Substitutions at an antibody interface with a DUF2267 protein

The surface this antibody Fv covers is mostly helical, with acidic side chains, neighboring prolines and a stretch of loop. It belongs to a DUF2267 domain-containing protein from Geotalea. All structures and binding effects here are computed estimates, untested by experiment.

Target: MDYRSYMNQVMELPFINDEKAADSAIKTVLGVLASKIDEDWARELTNILPPELDFSTLRGQQQAPVQLSIDDFFSAVAEQMHLDWQQARDLVGRVFHCVKESEEGADIMGEIETKLPPDWAAIVDQA

Starting Fv: VH: QVQLQESGPGLVKPSETLSLTCTVSGYSITDLGIWNWIRQPFGKGLEWMGYIFNTGKTYFNPSLKNRVTISRDTSKNQFSLKLSSVTAADTAVYYCARWDLMDLREYWGQGTTVTVSS VL: DIQMTQSPSSLSASVGDRVTITCRASQDISGYLNWYQQKPGKAPKLLIYYADKLQSGVPSRFSGSGSGTDYTFTISSLQPEDIATYFCQQTYSTEYTFGGGTKLEIK

Modelled complex:
């Protein structure tokens, strides 16, 4: 799946109004996910993503996984994107769904789910 | 107002299957959440038995593996516990509980006592 | 699975005292630590989640702290209604585990 497809699906959300907002949203959501998991799984994830979403873009030079609960994640997305809690959750779900649409993405996200605390895993599973 | 209530037989014979149902009101069990079964032998600590996600995916305590099944009936807004091959060690208060990822609250049933005896 | 070592197993204190209970996890649980209060004959009540986040409606005298493997629950000024058993619980792994509990009594 190419990055245009991610952008188009995210822009179906009524509160994402342009390509700049969609790009920021996708990178924010996947950047936090990539930062939450071990480096080797972050590389496995970025290997199946569009080239706009490479390891350097999503994880940068972070050495250790961040410690973040799912409610802190939704709150951070809501604050950064100027959304309410439900909009932030819908955005996160849409972005994770985009990754899971390919067989490779569904397989990788399924493995990542087993590495996440249950609050995160429930969100990935629902997506 | 969210409420959870356990129901089922209070007495189960050794080697039989314990079967409990949690009836949920105020929320749909398909809403985002983690739906748990927990037990507590009298005067003892808490033991997590398993959970089911709102999607139907289940996870179980490995110490109880092969004996525990958790299922749901979305039309009745219920999720259920089955524990096979019970012994006196399975005598406990059984709770259902929900971690609500929408309002960050945890909801518990009142508990139901199950005694395993001849 | 992740072992939770809770101490002390019982504690006696006076009204107004500062009370501290600890839990140590067998591995890093990244702040995924809840504290529960259980009164006799009642279901457990969640007081604190994610190590230090106070559940809605819980009095501010209750607090939690810690990271990694070491976590602490504190009652800043003990009240008579705080007589209960307290449990920690890790929610980091798919296999939730509870500490052994601390029975708190008033002198």
């Amino acid at each position: 799946m190419d990055y245009r497809s991610y952008m188009n699906q995210v822009m179906e959300l009524p509160f994402i109004n342009d390509e700049k907002a969609a790009d920021s949203a996708i990178k924010t959501v996947l950047g936090v996910l990539a930062s939450k998991i071990d480096e080797d799984w972050a590389r496995e994830l970025t290997n199946i993503l569009p080239p706009e979403l490479d390891f350097s873009t999503l994880r940068g030079q972070q050495q250790a996984p961040v410690q973040l609960s799912i409610d802190d994640f939704f709150s951070a997305v809501a604050e950064q994107m100027h959304l309410d809690w439900q909009q932030a959750r819908d955005l996160v779900g849409r972005v994770f769904h985009c990754v899971k649409e390919s067989e490779e993405g569904a397989d990788i996200m399924g493995e990542i789910e087993t590495k996440l605390p249950p609050d995160w895993a429930a969100i990935v599973d629902q997506a | 107002q969210v409420q959870l209530q356990e129901s089922g037989p209070g007495l189960v014979k050794p080697s039989e299957t314990l079967s409990l149902t949690c009836t949920v009101s105020g929320y749909s069990i398909t809403d985002l959440g983690i739906w748990n079964w927990i037990r507590q032998p009298f005067g003892k600590g808490l033991e997590w038995m398993g959970y089911i996600f709102n999607t139907g995916k289940t996870y179980f305590n490995p110490s109880l593996k092969n004996r525990v099944t958790i299922s749901r009936d979305t039309s009745k807004n219920q999720f259920s516990l089955k524990l096979s091959s019970v012994t006196a060690a399975d005598t406990a208060v059984y709770y259902c509980a929900r971690w609500d990822l929408m309002d960050l609250r945890e909801y518990w049933g009142q508990g139901t006592t199950v005694t395993v005896s001849s | 699975d992740i072992q939770m070592t809770q101490s002390p197993s019982s504690l006696s204190a006076s009204v107004g005292d500062r009370v501290t209970i600890t839990c140590r996890a067998s591995q890093d649980i990244s702040g995924y630590l809840n504290w529960y209060q259980q009164k006799p004959g009642k279901a457990p009540k969640l007081l604190i989640y994610y190590a230090d986040k106070l559940q809605s409606g819980v009095p501010s005298r209750f607090s939690g702290s810690g990271s990694g493997t070491d976590y602490t629950f504190t009652i800043s000024s003990l009240q008579p209604e705080d007589i209960a058993t307290y449990f920690c619980q890790q929610t980091y792994s798919t296999e939730y585990t509870f500490g052994g509990g601390t029975k708190l009594e008033i002198k």

Numbering runs sequentially along each chain, and binder residues are marked VH or VL. Each mutant is built on and compared with the baseline, the best design so far.

Q: Is VH p.Ile34Leu with VL p.Ser30Arg and p.Tyr50Thr predicted to bind better or worse than the baseline?

A: Far worse, with no reliable pose. In the baseline, VH Ile34 (CDR-H1) rests on target Pro118 and Ala122, VL Ser30 (CDR-L1) touches Gln67, and VL Tyr50 (CDR-L2) lies along Leu68 and Ser69, hydrogen-bonding to the Leu68 backbone. Threonine is probably too short for that job, though any of the substitutions could be responsible.

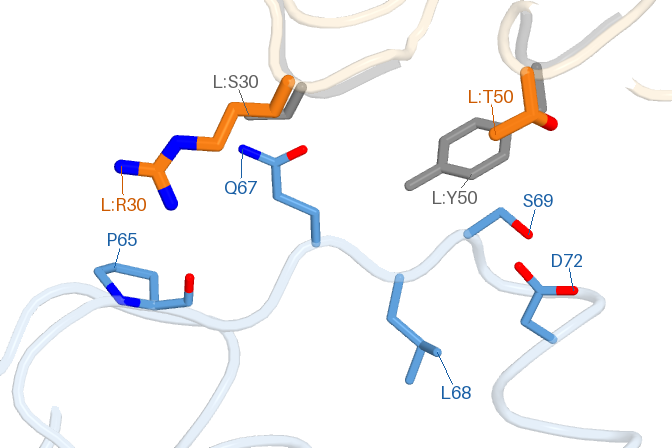
VL p.Tyr50Thr and p.Ser30Arg overlaid on the baseline pose near target Gln67, Leu68 and Ser69, with old side chains gray, new ones orange and target residues blue. Each close-up shows one of several predicted models, with close polar atoms joined by dashes; the discussion ignores those that don't recur across predictions.

Q: Do VL p.Ser30Gly and p.Tyr50Arg weaken predicted binding?

A: Yes, greatly, and the pose becomes uncertain. Glycine removes the side chain beside target Gln67, while arginine replaces the ring on Leu68 and Ser69. Both mutants so far lose VL Tyr50, hinting that this loop suits a flat aromatic partner.

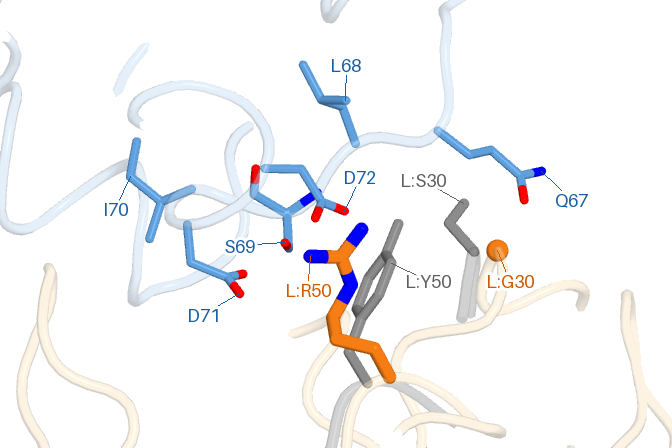
VL p.Tyr50Arg and p.Ser30Gly overlaid on the baseline pose along target Gln67 to Asp72.

Q: With VH p.Met102Glu and VL p.Lys53Arg and p.Ser93Gly, would you expect a stronger or weaker binder?

A: Stronger, by prediction. VH Glu102 (CDR-H3) keeps methionine's contact with target Arg89 and adds a salt bridge. VL Lys53 (CDR-L2) pairs only with Asp72, whereas arginine's broad charged tip also reaches Asp71 and hydrogen-bonds to Ser69. VL position 93 (CDR-L3) grazes Pro118 either way.

Nearby, VL Tyr50 gives up packing on Leu68 and bonds to the Ser69 backbone, while VH Tyr59 loses its hydrogen bond to Glu113. Better charge pairing plausibly drives the gain, and all three substitutions enter the baseline.

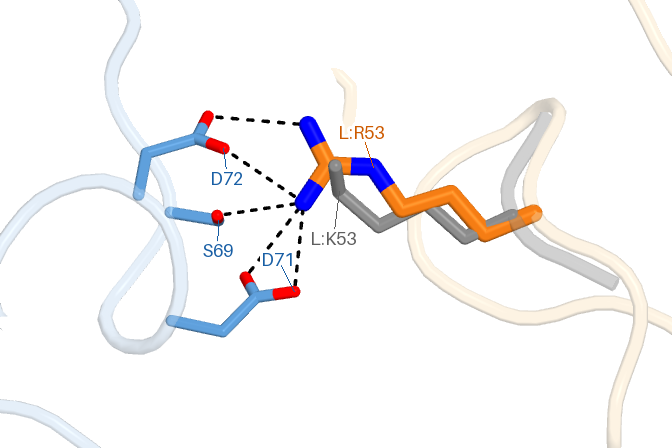
VL p.Lys53Arg with target Ser69, Asp71 and Asp72.

Q: Should VH p.Leu104Ile with VL p.Ser30Gly bind more weakly or more strongly?

A: Probably neither; the predictions are roughly equal, so the baseline stays. VH Leu104 (CDR-H3) touches target Asp71 and Trp85, and isoleucine keeps only Asp71. VL Gly30 hardly reaches Gln67. VL Arg53 loses Ser69 and Asp71, perhaps offset by VH gains at Arg89, Glu113 and Asp125. Glycine's tolerance here points toward VL p.Tyr50Arg as the trouble in the second mutant.

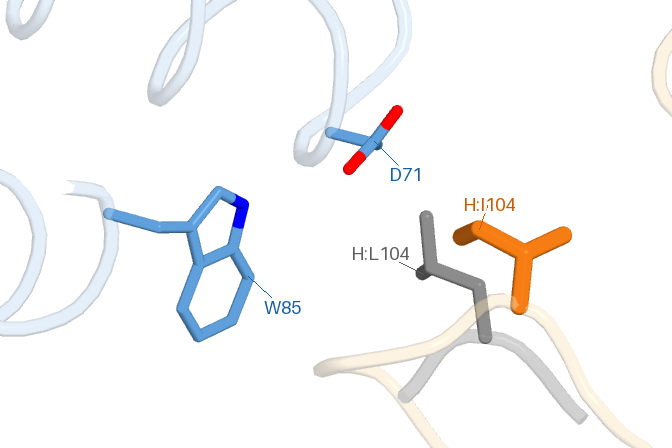
VH p.Leu104Ile with target Asp71 and Trp85.

Q: Is VL p.Arg53Asn with p.Tyr92Met predicted to bind better or worse?

A: Worse, and it is set aside. Short, neutral VL Asn53 makes none of arginine's contacts with target Ser69, Asp71 and Asp72. VL Tyr92 (CDR-L3) sits against Pro117, which methionine only brushes. VL Tyr32 also lets go of Asp119 and bonds to Lys36. Losing either the charge or the ring could explain the drop.

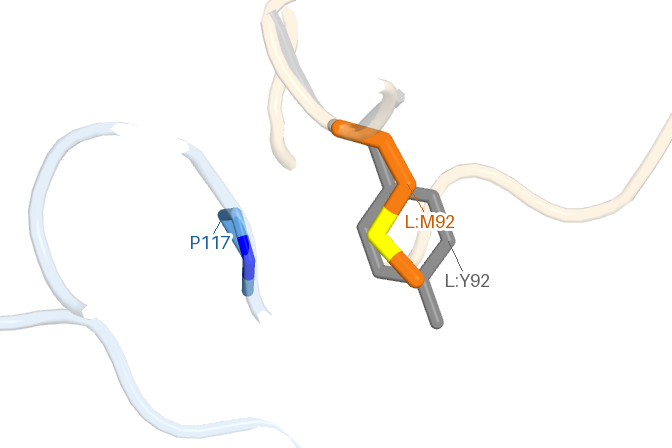
VL p.Tyr92Met with target Pro117.

Q: Does VH p.Tyr51Gly with VL p.Ser30Val and p.Gly31Leu weaken modeled binding?

A: Yes, severely, leaving no trustworthy pose. Glycine removes the VH Tyr51 ring (CDR-H2) from target Pro118, and aromatic rings make good partners for proline. The VL substitutions add greasy bulk near polar Gln67, where Ser30 makes contact and Gly31 has no steady partner. Their separate costs are unknown.

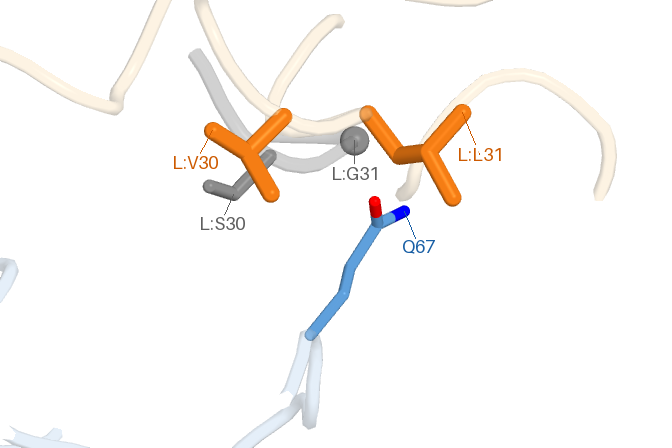
VL p.Ser30Val and p.Gly31Leu overlaid on the baseline pose beside target Gln67.

Q: Would VL p.Tyr32Leu with p.Arg53Ser make a stronger or weaker binder in the model?

A: Much weaker, without a dependable pose. VL Tyr32 (CDR-L1) lies on target Pro117 and Asp119 and hydrogen-bonds to Asp119, Trp120 and the Leu68 backbone. Leucine's side chain cannot form such bonds, and serine cannot replace the VL Arg53 salt bridges, so two likely anchors go together.

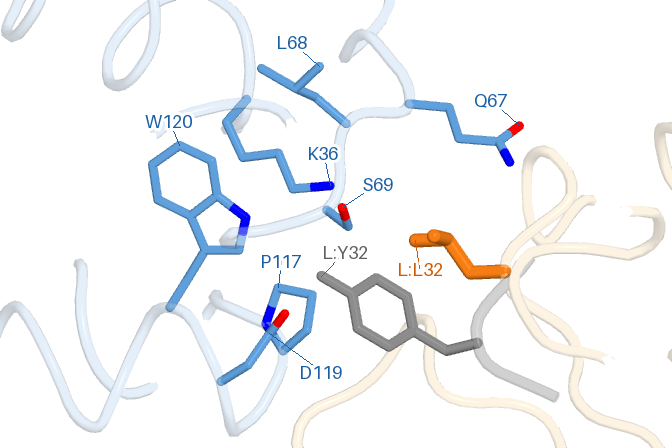
VL p.Tyr32Leu among target Leu68, Pro117, Asp119 and Trp120.

Q: Should VL p.Ser30His with p.Gly31Asn bind more weakly or more strongly?

A: More strongly, the prediction says, and both are carried forward. VL His30 rests against target Gln67 as serine does, and VL Asn31 adds a faint touch where glycine has no steady one. Polar side chains may suit this glutamine, but such small contact changes do not really explain the gain.

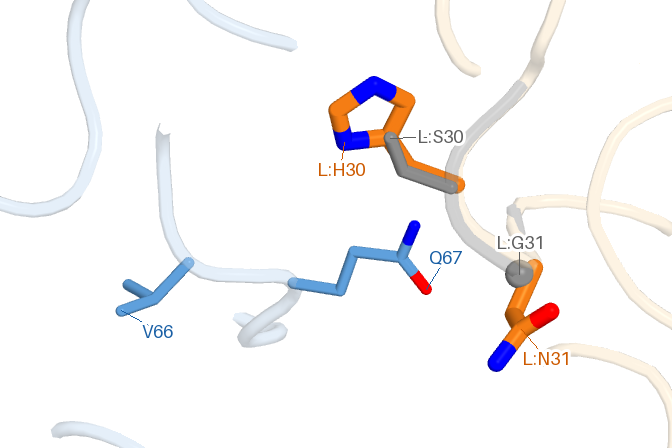
VL p.Ser30His and p.Gly31Asn with target Val66 and Gln67.

Q: Is VH p.Leu104Phe with VL p.Gly93Thr predicted to bind better or worse?

A: Neither; it is about the same, and the baseline stands. VH Leu104 touches target Asp71 in this baseline, while phenylalanine also reaches Ile70 and Trp85. VL Thr93, like glycine, only skims Pro118. Position 104 seems to accept varied hydrophobic shapes, with no evident reward for extra contact.

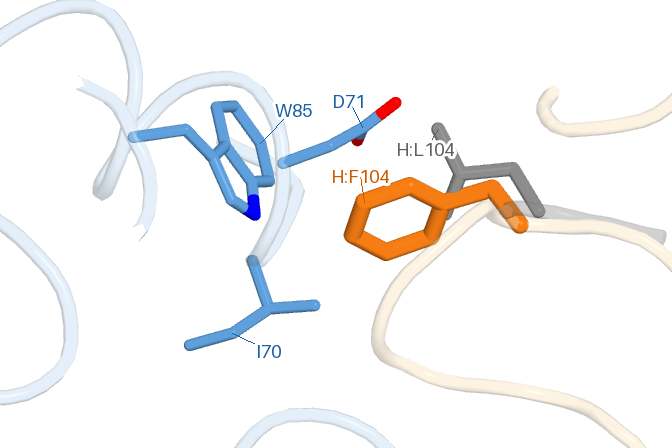
VH p.Leu104Phe with target Ile70, Asp71 and Trp85.

Q: Do VH p.Phe53His and p.Leu104Ile with VL p.Tyr32Trp weaken predicted binding?

A: Yes, sharply, and no pose is convincing. VH Phe53 (CDR-H2) covers target Ala121, Ala122 and Asp125, a largely nonpolar patch that histidine may suit poorly. Tryptophan is bulkier than VL Tyr32 and lacks its hydroxyl for bonding to Asp119. VH Ile104, beside Asp71, is tolerated in an earlier mutant, so the ring swaps are likelier causes.

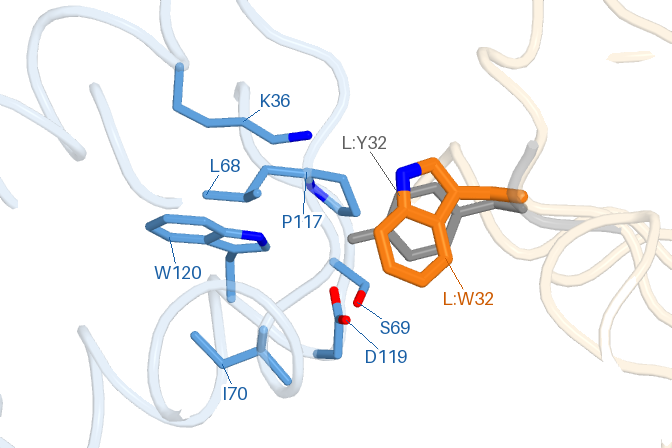
VL p.Tyr32Trp overlaid on the baseline pose near target Pro117, Asp119 and Trp120.

Q: With VH p.Leu32Gly and p.Ile34Leu, would you expect a stronger or weaker binder?

A: Far weaker in the model, which finds no secure pose. Glycine strips away the CDR-H1 side chain lying against target Arg89 and Ile123, and leucine shifts the branch point of the one on Pro118. Both mutants carrying VH Leu34 fare badly, but neither tests it alone.

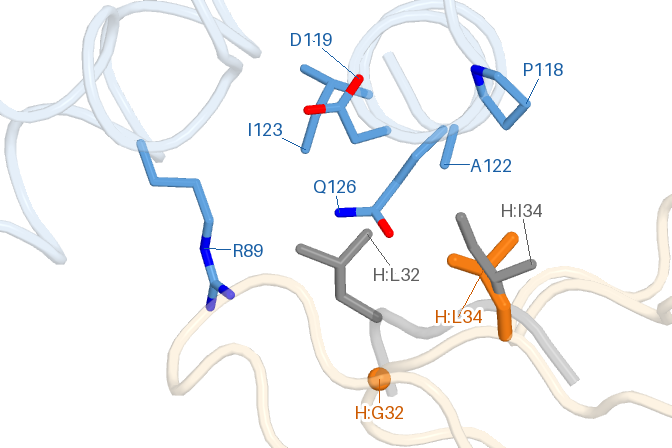
VH p.Leu32Gly and p.Ile34Leu overlaid on the baseline pose near target Arg89, Pro118 and Ile123.

Q: Should VH p.Asn54Thr with VL p.Asp28Asn bind more weakly or more strongly?

A: More weakly, by prediction, so neither is kept. VH Asn54 (CDR-H2) hydrogen-bonds to target Gln126, whereas threonine simply rests against it, joined by VH Leu32. VL position 28 (CDR-L1) loses its charge and a marginal touch on Gln67. Glutamine may want a hydrogen-bond partner, though the effects cannot be separated.

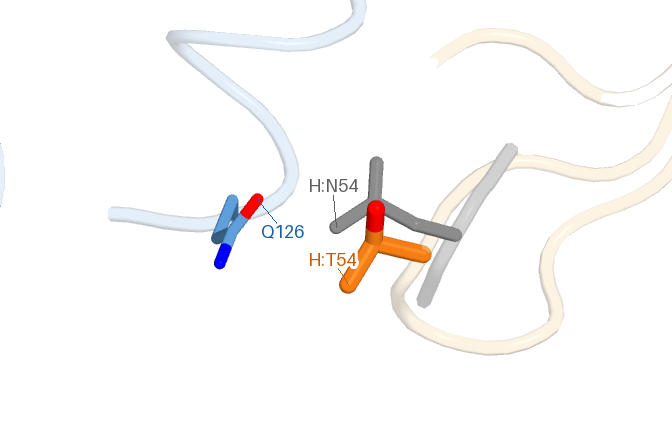
VH p.Asn54Thr with target Gln126.

Q: Is VH p.Tyr59Ser with VL p.Arg53Tyr predicted to bind better or worse?

A: Much worse, with the pose unresolved. VH Tyr59 (CDR-H2) hydrogen-bonds to target Glu113 in this baseline, and serine's hydroxyl probably falls short. VL Tyr53 brings no positive charge to Asp71 and Asp72. Every neutral replacement there accompanies a predicted loss, always alongside another substitution.

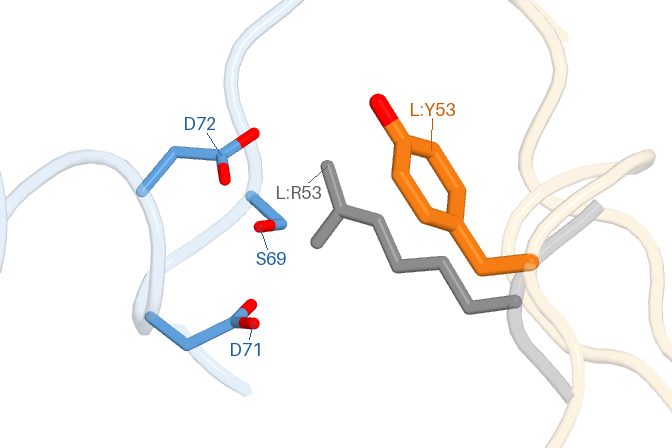
VL p.Arg53Tyr overlaid on the baseline pose near target Ser69, Asp71 and Asp72.

Q: Do VH p.Thr55Ser and p.Tyr59Thr weaken modeled binding?

A: Yes, by a wide margin, and no credible pose emerges. VH Thr55 (CDR-H2) hydrogen-bonds to target Asp125 and nestles against it and Gln126; serine keeps the hydroxyl but loses the methyl. VH Tyr59 is shortened again. Its Glu113 bond comes and goes between models, so the ring itself may matter.

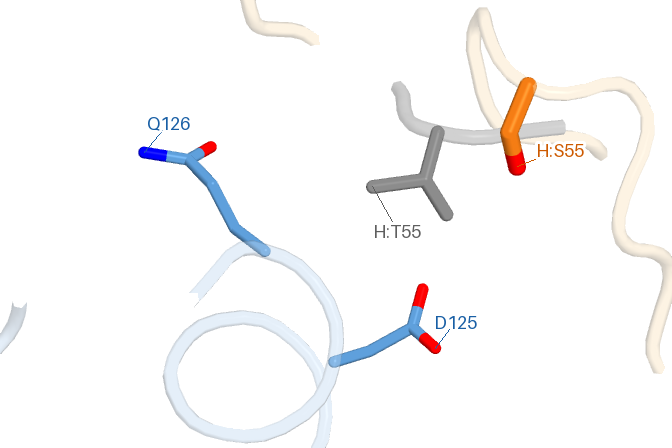
VH p.Thr55Ser overlaid on the baseline pose beside target Asp125 and Gln126.

Q: Would VH p.Thr30Asp with p.Asn54Ala make a stronger or weaker binder in the model?

A: Stronger, and both are kept. VH Ala54 gives up the hydrogen bond to target Gln126 and only grazes it. But VH Asp30 (CDR-H1) makes a backbone hydrogen bond with Gln126, where threonine has no steady contact. VH Leu32 also settles against Gln126, and VH Leu104 against Trp85. The Asn54 bond thus looks replaceable when another residue takes over.

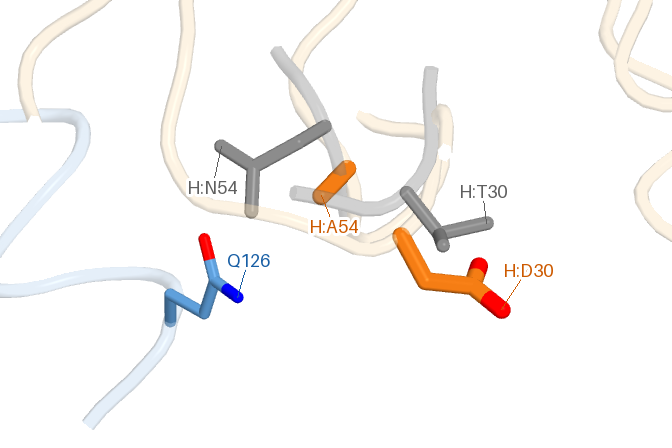
VH p.Asn54Ala and p.Thr30Asp with target Gln126.

This last mutant is the best overall, with a confidently modeled interface and far better predicted binding than the start. It carries VH p.Thr30Asp, p.Asn54Ala and p.Met102Glu, and VL p.Ser30His, p.Gly31Asn, p.Lys53Arg and p.Ser93Gly.

Final Fv: VH: QVQLQESGPGLVKPSETLSLTCTVSGYSIDDLGIWNWIRQPFGKGLEWMGYIFATGKTYFNPSLKNRVTISRDTSKNQFSLKLSSVTAADTAVYYCARWDLEDLREYWGQGTTVTVSS VL: DIQMTQSPSSLSASVGDRVTITCRASQDIHNYLNWYQQKPGKAPKLLIYYADRLQSGVPSRFSGSGSGTDYTFTISSLQPEDIATYFCQQTYGTEYTFGGGTKLEIK

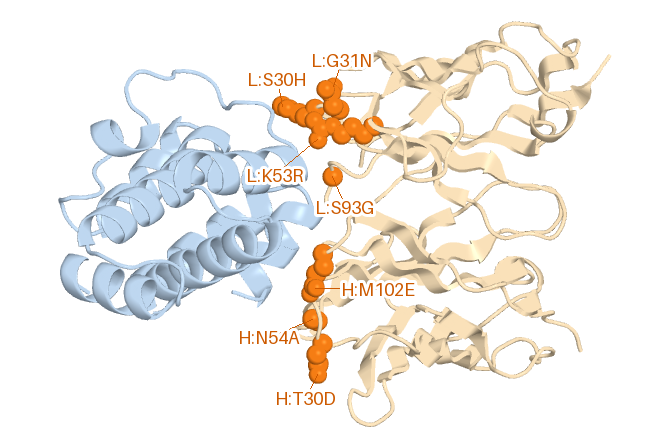
The final complex, with the target pale blue, the binder pale orange and side chains that differ from the start as orange spheres.

So what does this target want? With the caveat that substitutions always come in groups, the predictions favor an aromatic and hydrophobic core: VL Tyr32, Tyr92 and Tyr96 with VH Ile34 and Tyr51 around target Pro117 to Asp119, VH Leu32 and Phe53 on Ala121 to Ile123, and VL Tyr50 along Ser69.

Around that core, they favor matched charges: VL Arg53 at target Asp71 and Asp72, VH Lys57 at Glu113, and VH Glu102 by Arg89, although that last salt bridge is absent from the final model. Polar partners suit the edges, with VL His30 and Asn31 near Gln67, VH Thr55 at Asp125 and VH Asp30 at Gln126. VH position 104 and VL position 93 look permissive. The predictions argue against replacing the interface aromatics, including VH Tyr59, trimming or reshaping the CDR-H1 hydrophobic residues, or removing the positive charge at VL position 53.